Designing an antibody against an archaeal helix-turn-helix protein

The binder covers a largely helical surface, rich in positive charge with hydrophobic side chains interspersed, on an HTH domain-containing protein from a Candidatus Bathyarchaeota archaeon.

Target: MYILRLSDLEKYILRTLSSSDKPLTCIEIARKLGIDGRKIAGKLRALKRLNYVIESDKKYSITHRGRDALLDL

Starting antibody Fv: VH: EVQLVESGGGLVQPGGSLRLSCAASGFTISTREMHWVRQAPGKGLEWVASIHPSVGITSYADSVKGRFTISADTSKNTAYLQMNSLRAEDTAVYYCARLQLDDDTDTFVLEYWGQGTLVTVSS VL: DIQMTQSPSSLSASVGDRVTITCRASQSSSNSLAWYQQKPGKAPKLLIYSADKLQSGVPSRFSGSRSGTDFTLTISSLQPEDFATYYCQQYNILRFSATFGQGTKVEIK

All structures and binding outcomes here are computed predictions, with nothing measured in an assay. Heavy- and light-chain residues carry the prefixes H: and L:, and target residues have none. Numbering runs sequentially along each chain, without an antibody numbering scheme. Each trial adds mutations to the best design so far, initially the starting antibody.

1. H:Leu99 to Phe with L:Leu94 to Thr, versus the starting design: weaker predicted binding. Either residue at H:99 only grazes Tyr12. L:Leu94 rests against Leu70 and Leu73, which the smaller, polar threonine scarcely reaches, so lost hydrophobic contact may contribute.

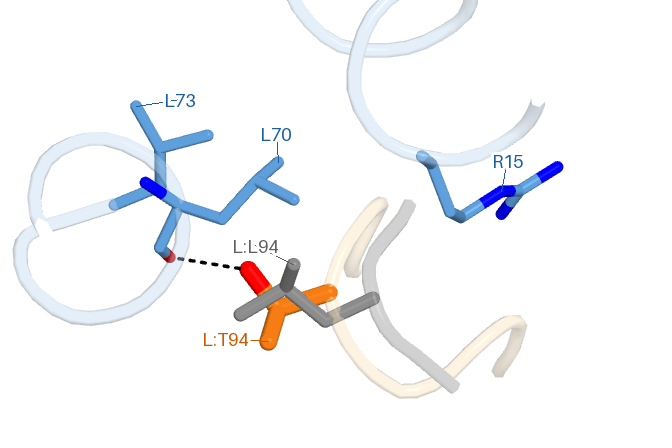
L:Leu94 to Thr near Arg15, Leu70 and Leu73, with the old side chain gray, the new one orange and target residues blue. Dashes in these pictures mark polar contacts in a single prediction; the text counts only contacts that most of the models share.

2. Our model suggests that H:Ser54 to Glu with H:Phe108 to Asp greatly hinders recognition of the target. H:Ser54 normally contacts Lys32, and H:Phe108 lies against Asp8, Leu9 and Tyr12. The variant cannot be placed reliably, so its contacts are unknown, but swapping a ring for a negative charge beside Asp8 is plausibly costly.

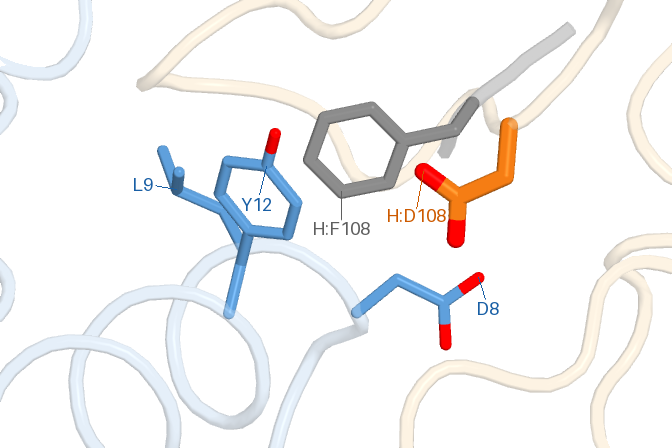
H:Phe108 to Asp, laid onto the earlier design's pose, near Asp8, Leu9 and Tyr12.

3. H:Asp103 to Ser with L:Leu94 to Val is a predicted gain for binding, and both carry forward. Serine gives up packing against Lys39 but keeps the backbone hydrogen bond to it. Valine still touches Leu70 but loses Leu73. These contacts do not explain the gain.

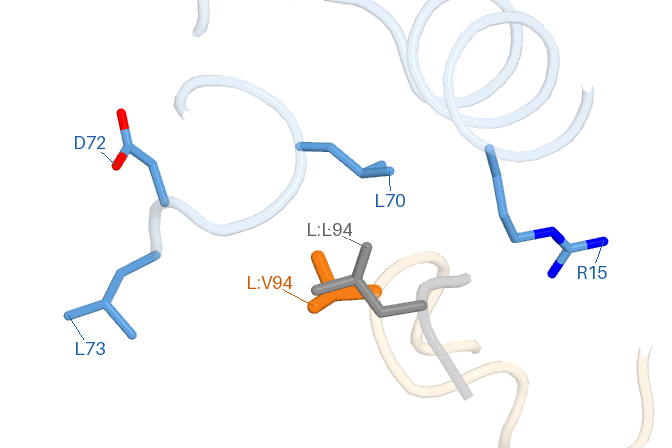
L:Leu94 to Val near Arg15, Leu70, Asp72 and Leu73.

4. With H:Phe108 to His and L:Phe96 to Ala, predicted binding falls far below the best design so far. Histidine hydrogen-bonds to Asp8 but leaves Leu9 and Tyr12, while alanine loses most of the phenylalanine's contact with Arg15. H:Glu33 also loses its hydrogen bond to Tyr12. New polar contacts apparently cannot replace the aromatic packing.

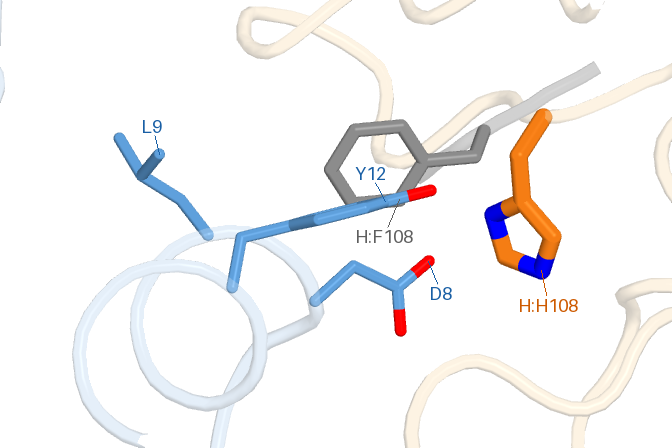
H:Phe108 to His near Asp8, Leu9 and Tyr12.

5. The variant with H:Thr31 to Gln and L:Ser32 to Val shows much poorer predicted binding. Glutamine stays against Gly34 and trades contact with Lys32 for a hydrogen bond to the Arg31 backbone. Valine has no hydroxyl and loses serine's hydrogen bond to Asp8. Backbone hydrogen bonds from H:Ser103 to Lys39 and H:Asp106 to Leu9 also disappear.

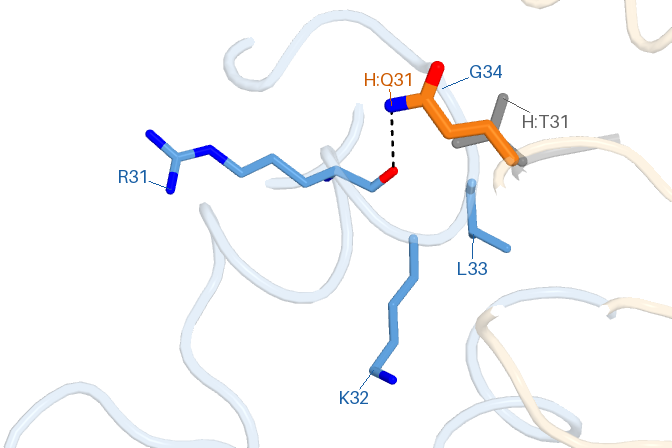
H:Thr31 to Gln near Arg31, Lys32, Leu33 and Gly34.

6. L:Ala51 to Val with L:Ile93 to Val, versus the best design so far: stronger predicted binding, so both are kept. Neither residue at L:51 holds a steady target contact, and L:Val93 touches Asp8, Lys11 and Tyr12 as isoleucine does. L:Val94 now reaches Leu73 and L:Phe96 reaches Tyr12, perhaps because the loop settles more snugly.

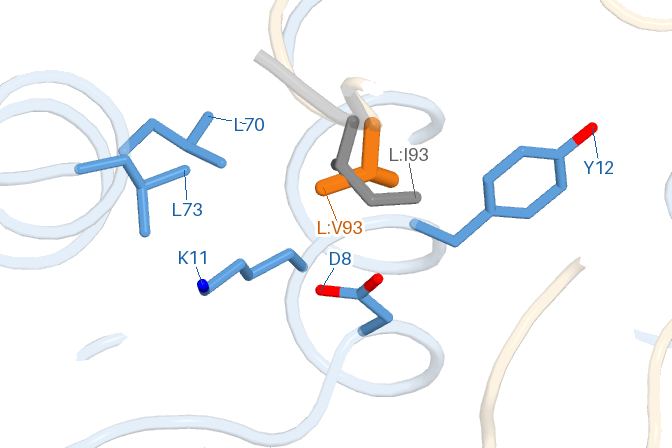
L:Ile93 to Val near Asp8, Lys11, Tyr12, Leu70 and Leu73.

7. Our model suggests that H:Ser103 to Ile with L:Ser30 to Arg greatly hinders recognition. Isoleucine preserves the backbone hydrogen bond to Lys39. Arginine loses serine's hydrogen bond to Asp8 and merely brushes Leu4, Lys11, Asp72 and Leu73, while H:Phe108 slips off Leu9. The long side chain probably fits poorly despite its charge being opposite to that of Asp8.

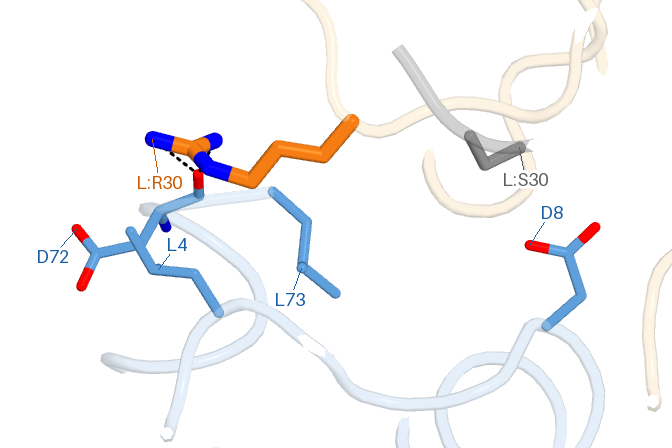
L:Ser30 to Arg near Leu4, Asp8, Asp72 and Leu73.

8. H:Ile57 to Trp with L:Ser32 to Asn is a predicted loss for binding. Tryptophan keeps isoleucine's contacts with Arg15 and Ser19, adds Tyr12 and Thr16, and hydrogen-bonds to Ser19. Asparagine maintains the bond to Asp8. However, H:Leu101 and H:Asp106 both leave Leu9, which may outweigh the added contacts.

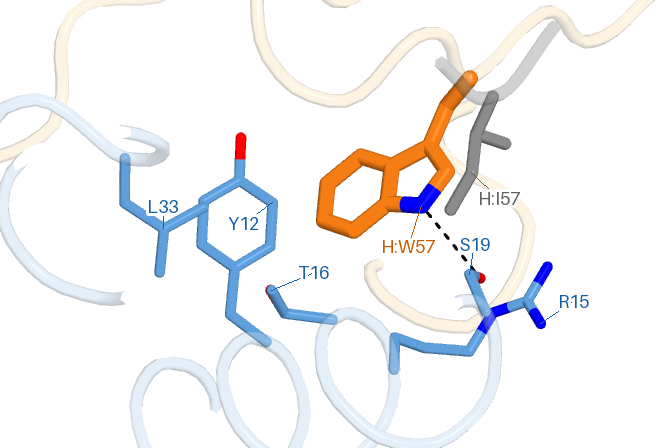
H:Ile57 to Trp near Tyr12, Arg15, Thr16, Ser19 and Leu33.

9. With H:Thr31 to Gln and L:Tyr91 to Met, predicted binding parallels the best design so far, and neither is kept. Glutamine again trades Lys32 for the Arg31 backbone, and methionine loses only tyrosine's faint contact with Tyr12. Since glutamine is tolerated here, L:Ser32 to Val is the likelier cause of the drop in trial 5.

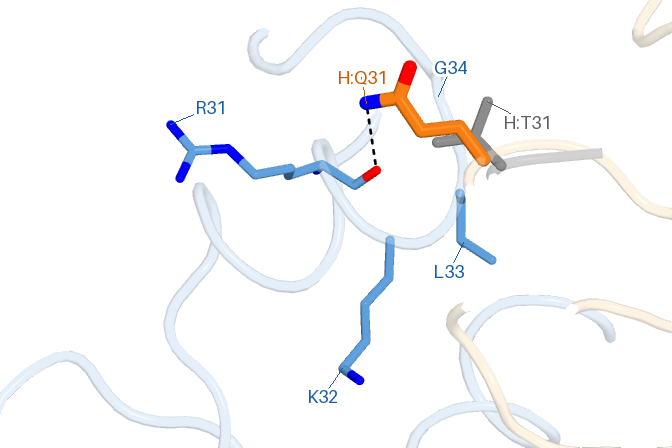
H:Thr31 to Gln beside Arg31, Lys32, Leu33 and Gly34.

10. The variant with H:Leu101 to Phe and L:Val93 to Ile shows poorer predicted binding. Phenylalanine touches Leu9 and Ile35 as leucine does, while isoleucine keeps Lys11 and Tyr12 but loses Asp8. The backbone hydrogen bond between H:Asp106 and Leu9 breaks, possibly because added bulk shifts the loops.

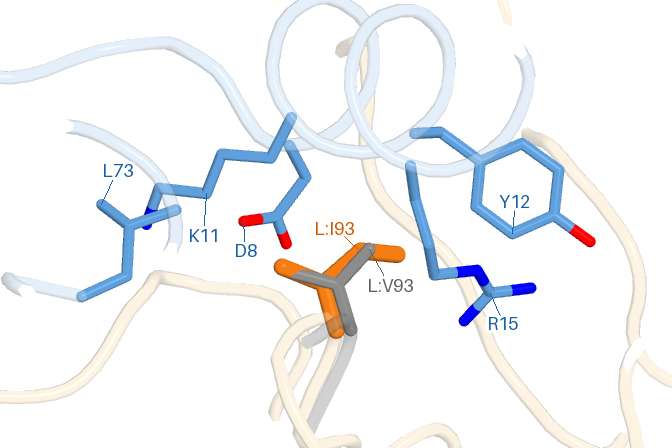
L:Val93 to Ile near Asp8, Lys11, Tyr12, Arg15 and Leu73.

11. H:Ile57 to Asp with L:Val93 to Phe, versus the best design so far: weaker predicted binding. Aspartate replaces packing against Arg15 and Ser19 with a hydrogen bond to Ser19. L:Phe93 keeps valine's partners, but L:Phe96 loses Tyr12. Either reduced packing or crowding could be responsible.

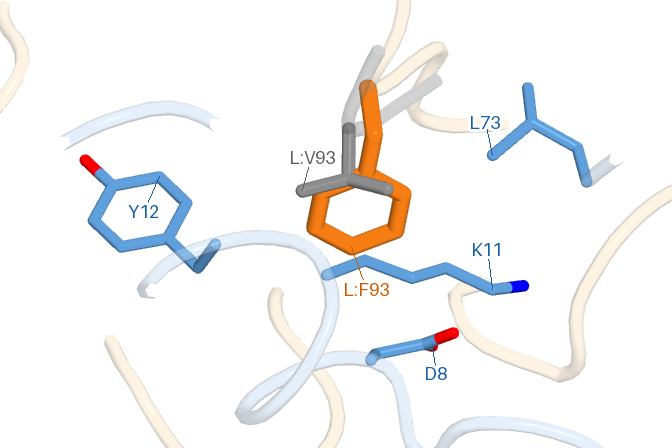
L:Val93 to Phe near Asp8, Lys11, Tyr12 and Leu73.

12. Our model suggests that H:Ile57 to Gln with H:Asp106 to Arg greatly hinders recognition. Glutamine hydrogen-bonds to Arg15 and Ser19 but no longer packs against Arg15. Arginine forfeits aspartate's salt bridges to Lys39 and Lys43 and its backbone bond to Leu9. It also puts a positive charge beside Lys43, making the charge reversal the likelier cause.

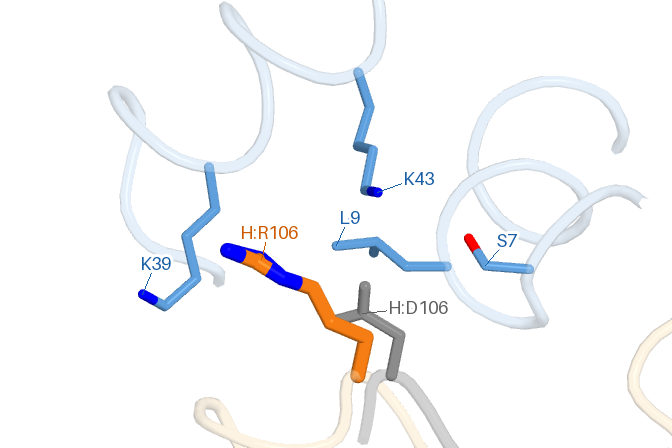
H:Asp106 to Arg near Ser7, Leu9, Lys39 and Lys43.

13. L:Asn92 to Asp with L:Phe96 to Pro is a predicted gain for binding, and both carry forward. Neither residue at L:92 steadily touches the target, and proline gives up the ring's contact with Tyr12, only grazing Arg15. Yet Arg15 gains a salt bridge to H:Glu33 and a hydrogen bond to L:Tyr91, and its bond to the L:Val94 backbone moves to L:Val93. Removing the ring may make room for this network.

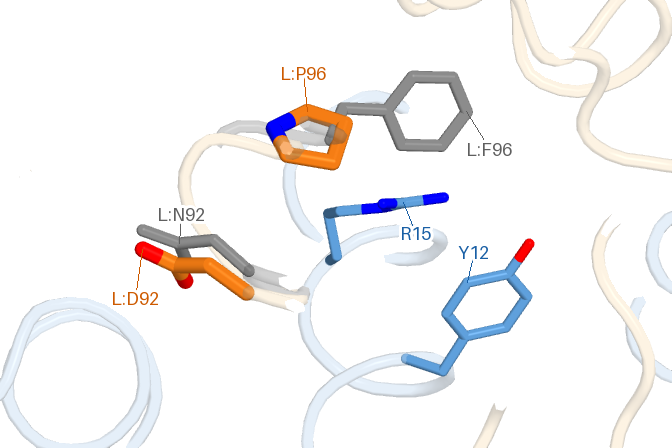
L:Phe96 to Pro and L:Asn92 to Asp, shown with Tyr12 and Arg15.

14. With H:Ile57 to Gly and L:Tyr91 to Asn, predicted binding underperforms the best design so far. Glycine loses the packing against Arg15 and Ser19, and asparagine loses the hydrogen bond to Arg15, probably leaving that arginine less well held. The backbone bond between H:Asp106 and Leu9 also goes.

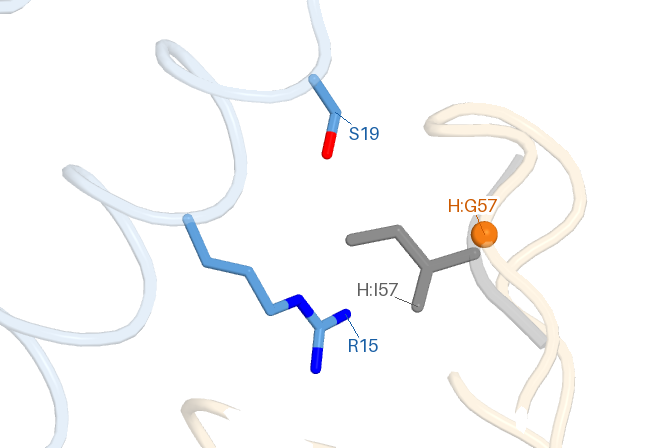
H:Ile57 to Gly near Arg15 and Ser19.

15. The variant with H:Leu101 to Tyr and H:Phe108 to Lys shows much poorer predicted binding, and no reliable arrangement emerges for the complex. Both original residues lie against Leu9, with H:Leu101 also covering Ile35 and H:Phe108 covering Asp8 and Tyr12. As in trial 2, a charge seems a poor substitute for the ring.

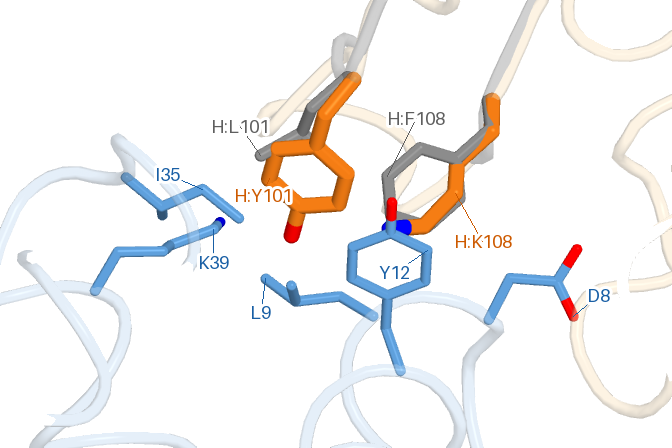
H:Phe108 to Lys and H:Leu101 to Tyr, laid onto the earlier design's pose, near Asp8, Leu9, Tyr12, Ile35 and Lys39.

16. H:Ser30 to Thr with H:Thr31 to Met, versus the best design so far: equivalent predicted binding, and neither is kept. Both positions lose touch with Lys32, already faint for H:Ser30, while methionine stays against Gly34. Together with trial 9, this suggests a tolerant edge of the interface.

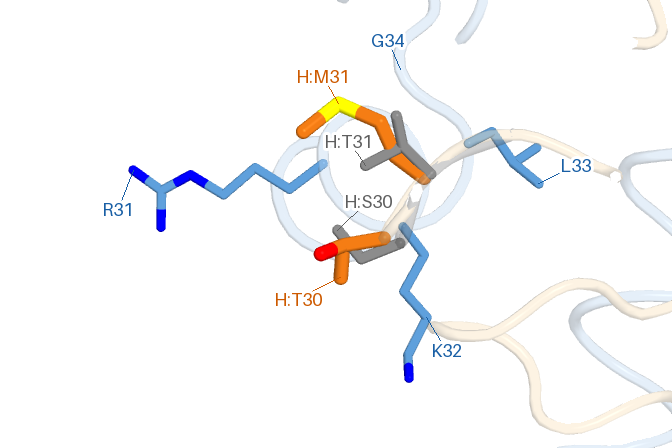
H:Thr31 to Met and H:Ser30 to Thr near Arg31, Lys32, Leu33 and Gly34.

17. Our model suggests that L:Ser32 to Arg with L:Val93 to Ile hinders recognition. Isoleucine retains valine's contacts. Arginine replaces serine's hydrogen bond to Asp8 with a salt bridge but sits near the like-charged Lys11, and both H:Leu101 and H:Asp106 leave Leu9. These costs probably outweigh the salt bridge.

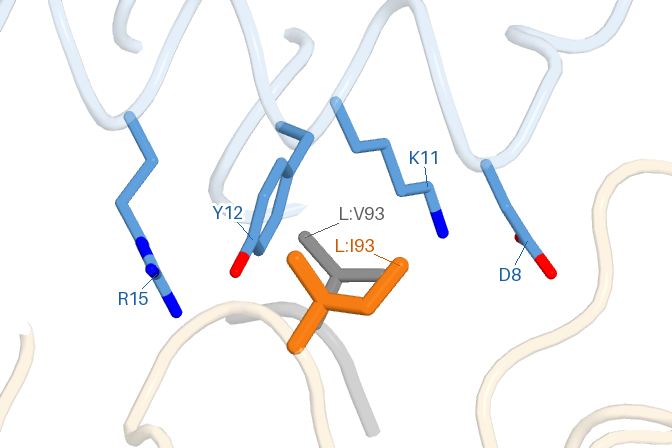
L:Val93 to Ile near Asp8, Lys11, Tyr12 and Arg15.

18. H:Leu101 to Tyr with H:Asp106 to Tyr is a predicted loss for binding. H:Tyr101 keeps Leu9 and Ile35. H:Tyr106 preserves the backbone bond to Leu9 and rests against Lys43, but both salt bridges vanish, a likely cost. This milder loss also points to H:Phe108 to Lys as the main problem in trial 15.

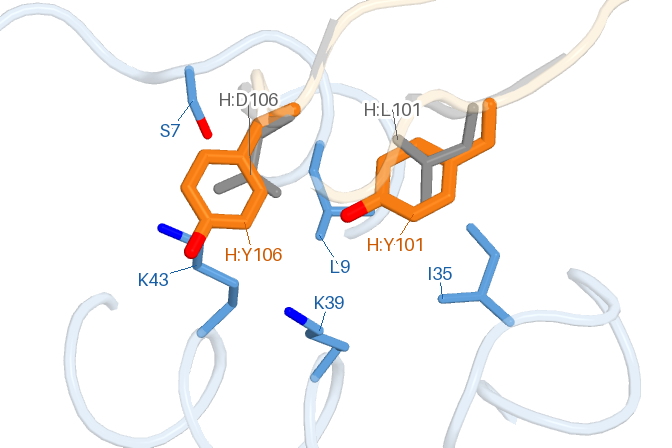
H:Asp106 to Tyr and H:Leu101 to Tyr near Ser7, Leu9, Ile35, Lys39 and Lys43.

The overall best design comes from trial 13 and carries H:Ser103, L:Val51, L:Asp92, L:Val93, L:Val94 and L:Pro96. It is predicted to bind far better than the starting antibody, with a confidently modelled interface.

Final design: VH: EVQLVESGGGLVQPGGSLRLSCAASGFTISTREMHWVRQAPGKGLEWVASIHPSVGITSYADSVKGRFTISADTSKNTAYLQMNSLRAEDTAVYYCARLQLDSDTDTFVLEYWGQGTLVTVSS VL: DIQMTQSPSSLSASVGDRVTITCRASQSSSNSLAWYQQKPGKAPKLLIYSVDKLQSGVPSRFSGSRSGTDFTLTISSLQPEDFATYYCQQYDVVRPSATFGQGTKVEIK

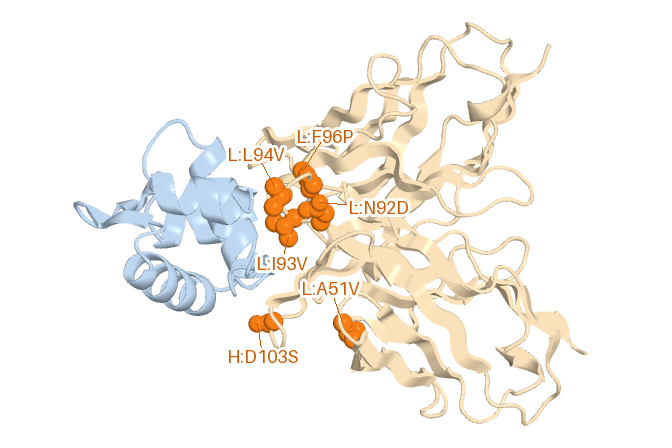
The final complex, with the target pale blue, the binder pale orange and side chains that differ from the start as orange spheres.

Because the mutations come in pairs, preferences at single positions remain inferences. The predictions favor a hydrophobic core over Leu9, Tyr12 and Ile35, supplied by H:Phe108 and H:Leu101. They favor a negative charge at H:106 facing Lys39 and Lys43, with its backbone bonded to Leu9, and small hydrogen-bonding serines at L:30 and L:32 for Asp8. Arg15 appears best held by H:Glu33, L:Tyr91, the L:Val93 backbone and the packing of H:Ile57, with proline at L:96 nearby. Compact valines suit L:93 against Lys11 and Tyr12 and L:94 against Leu70, while H:30 and H:31 tolerate some change.

The predictions disfavor charged or polar replacements for H:Phe108, arginine at H:106, L:30 or L:32, and extra bulk or new contacts that come at the expense of the hold on Leu9.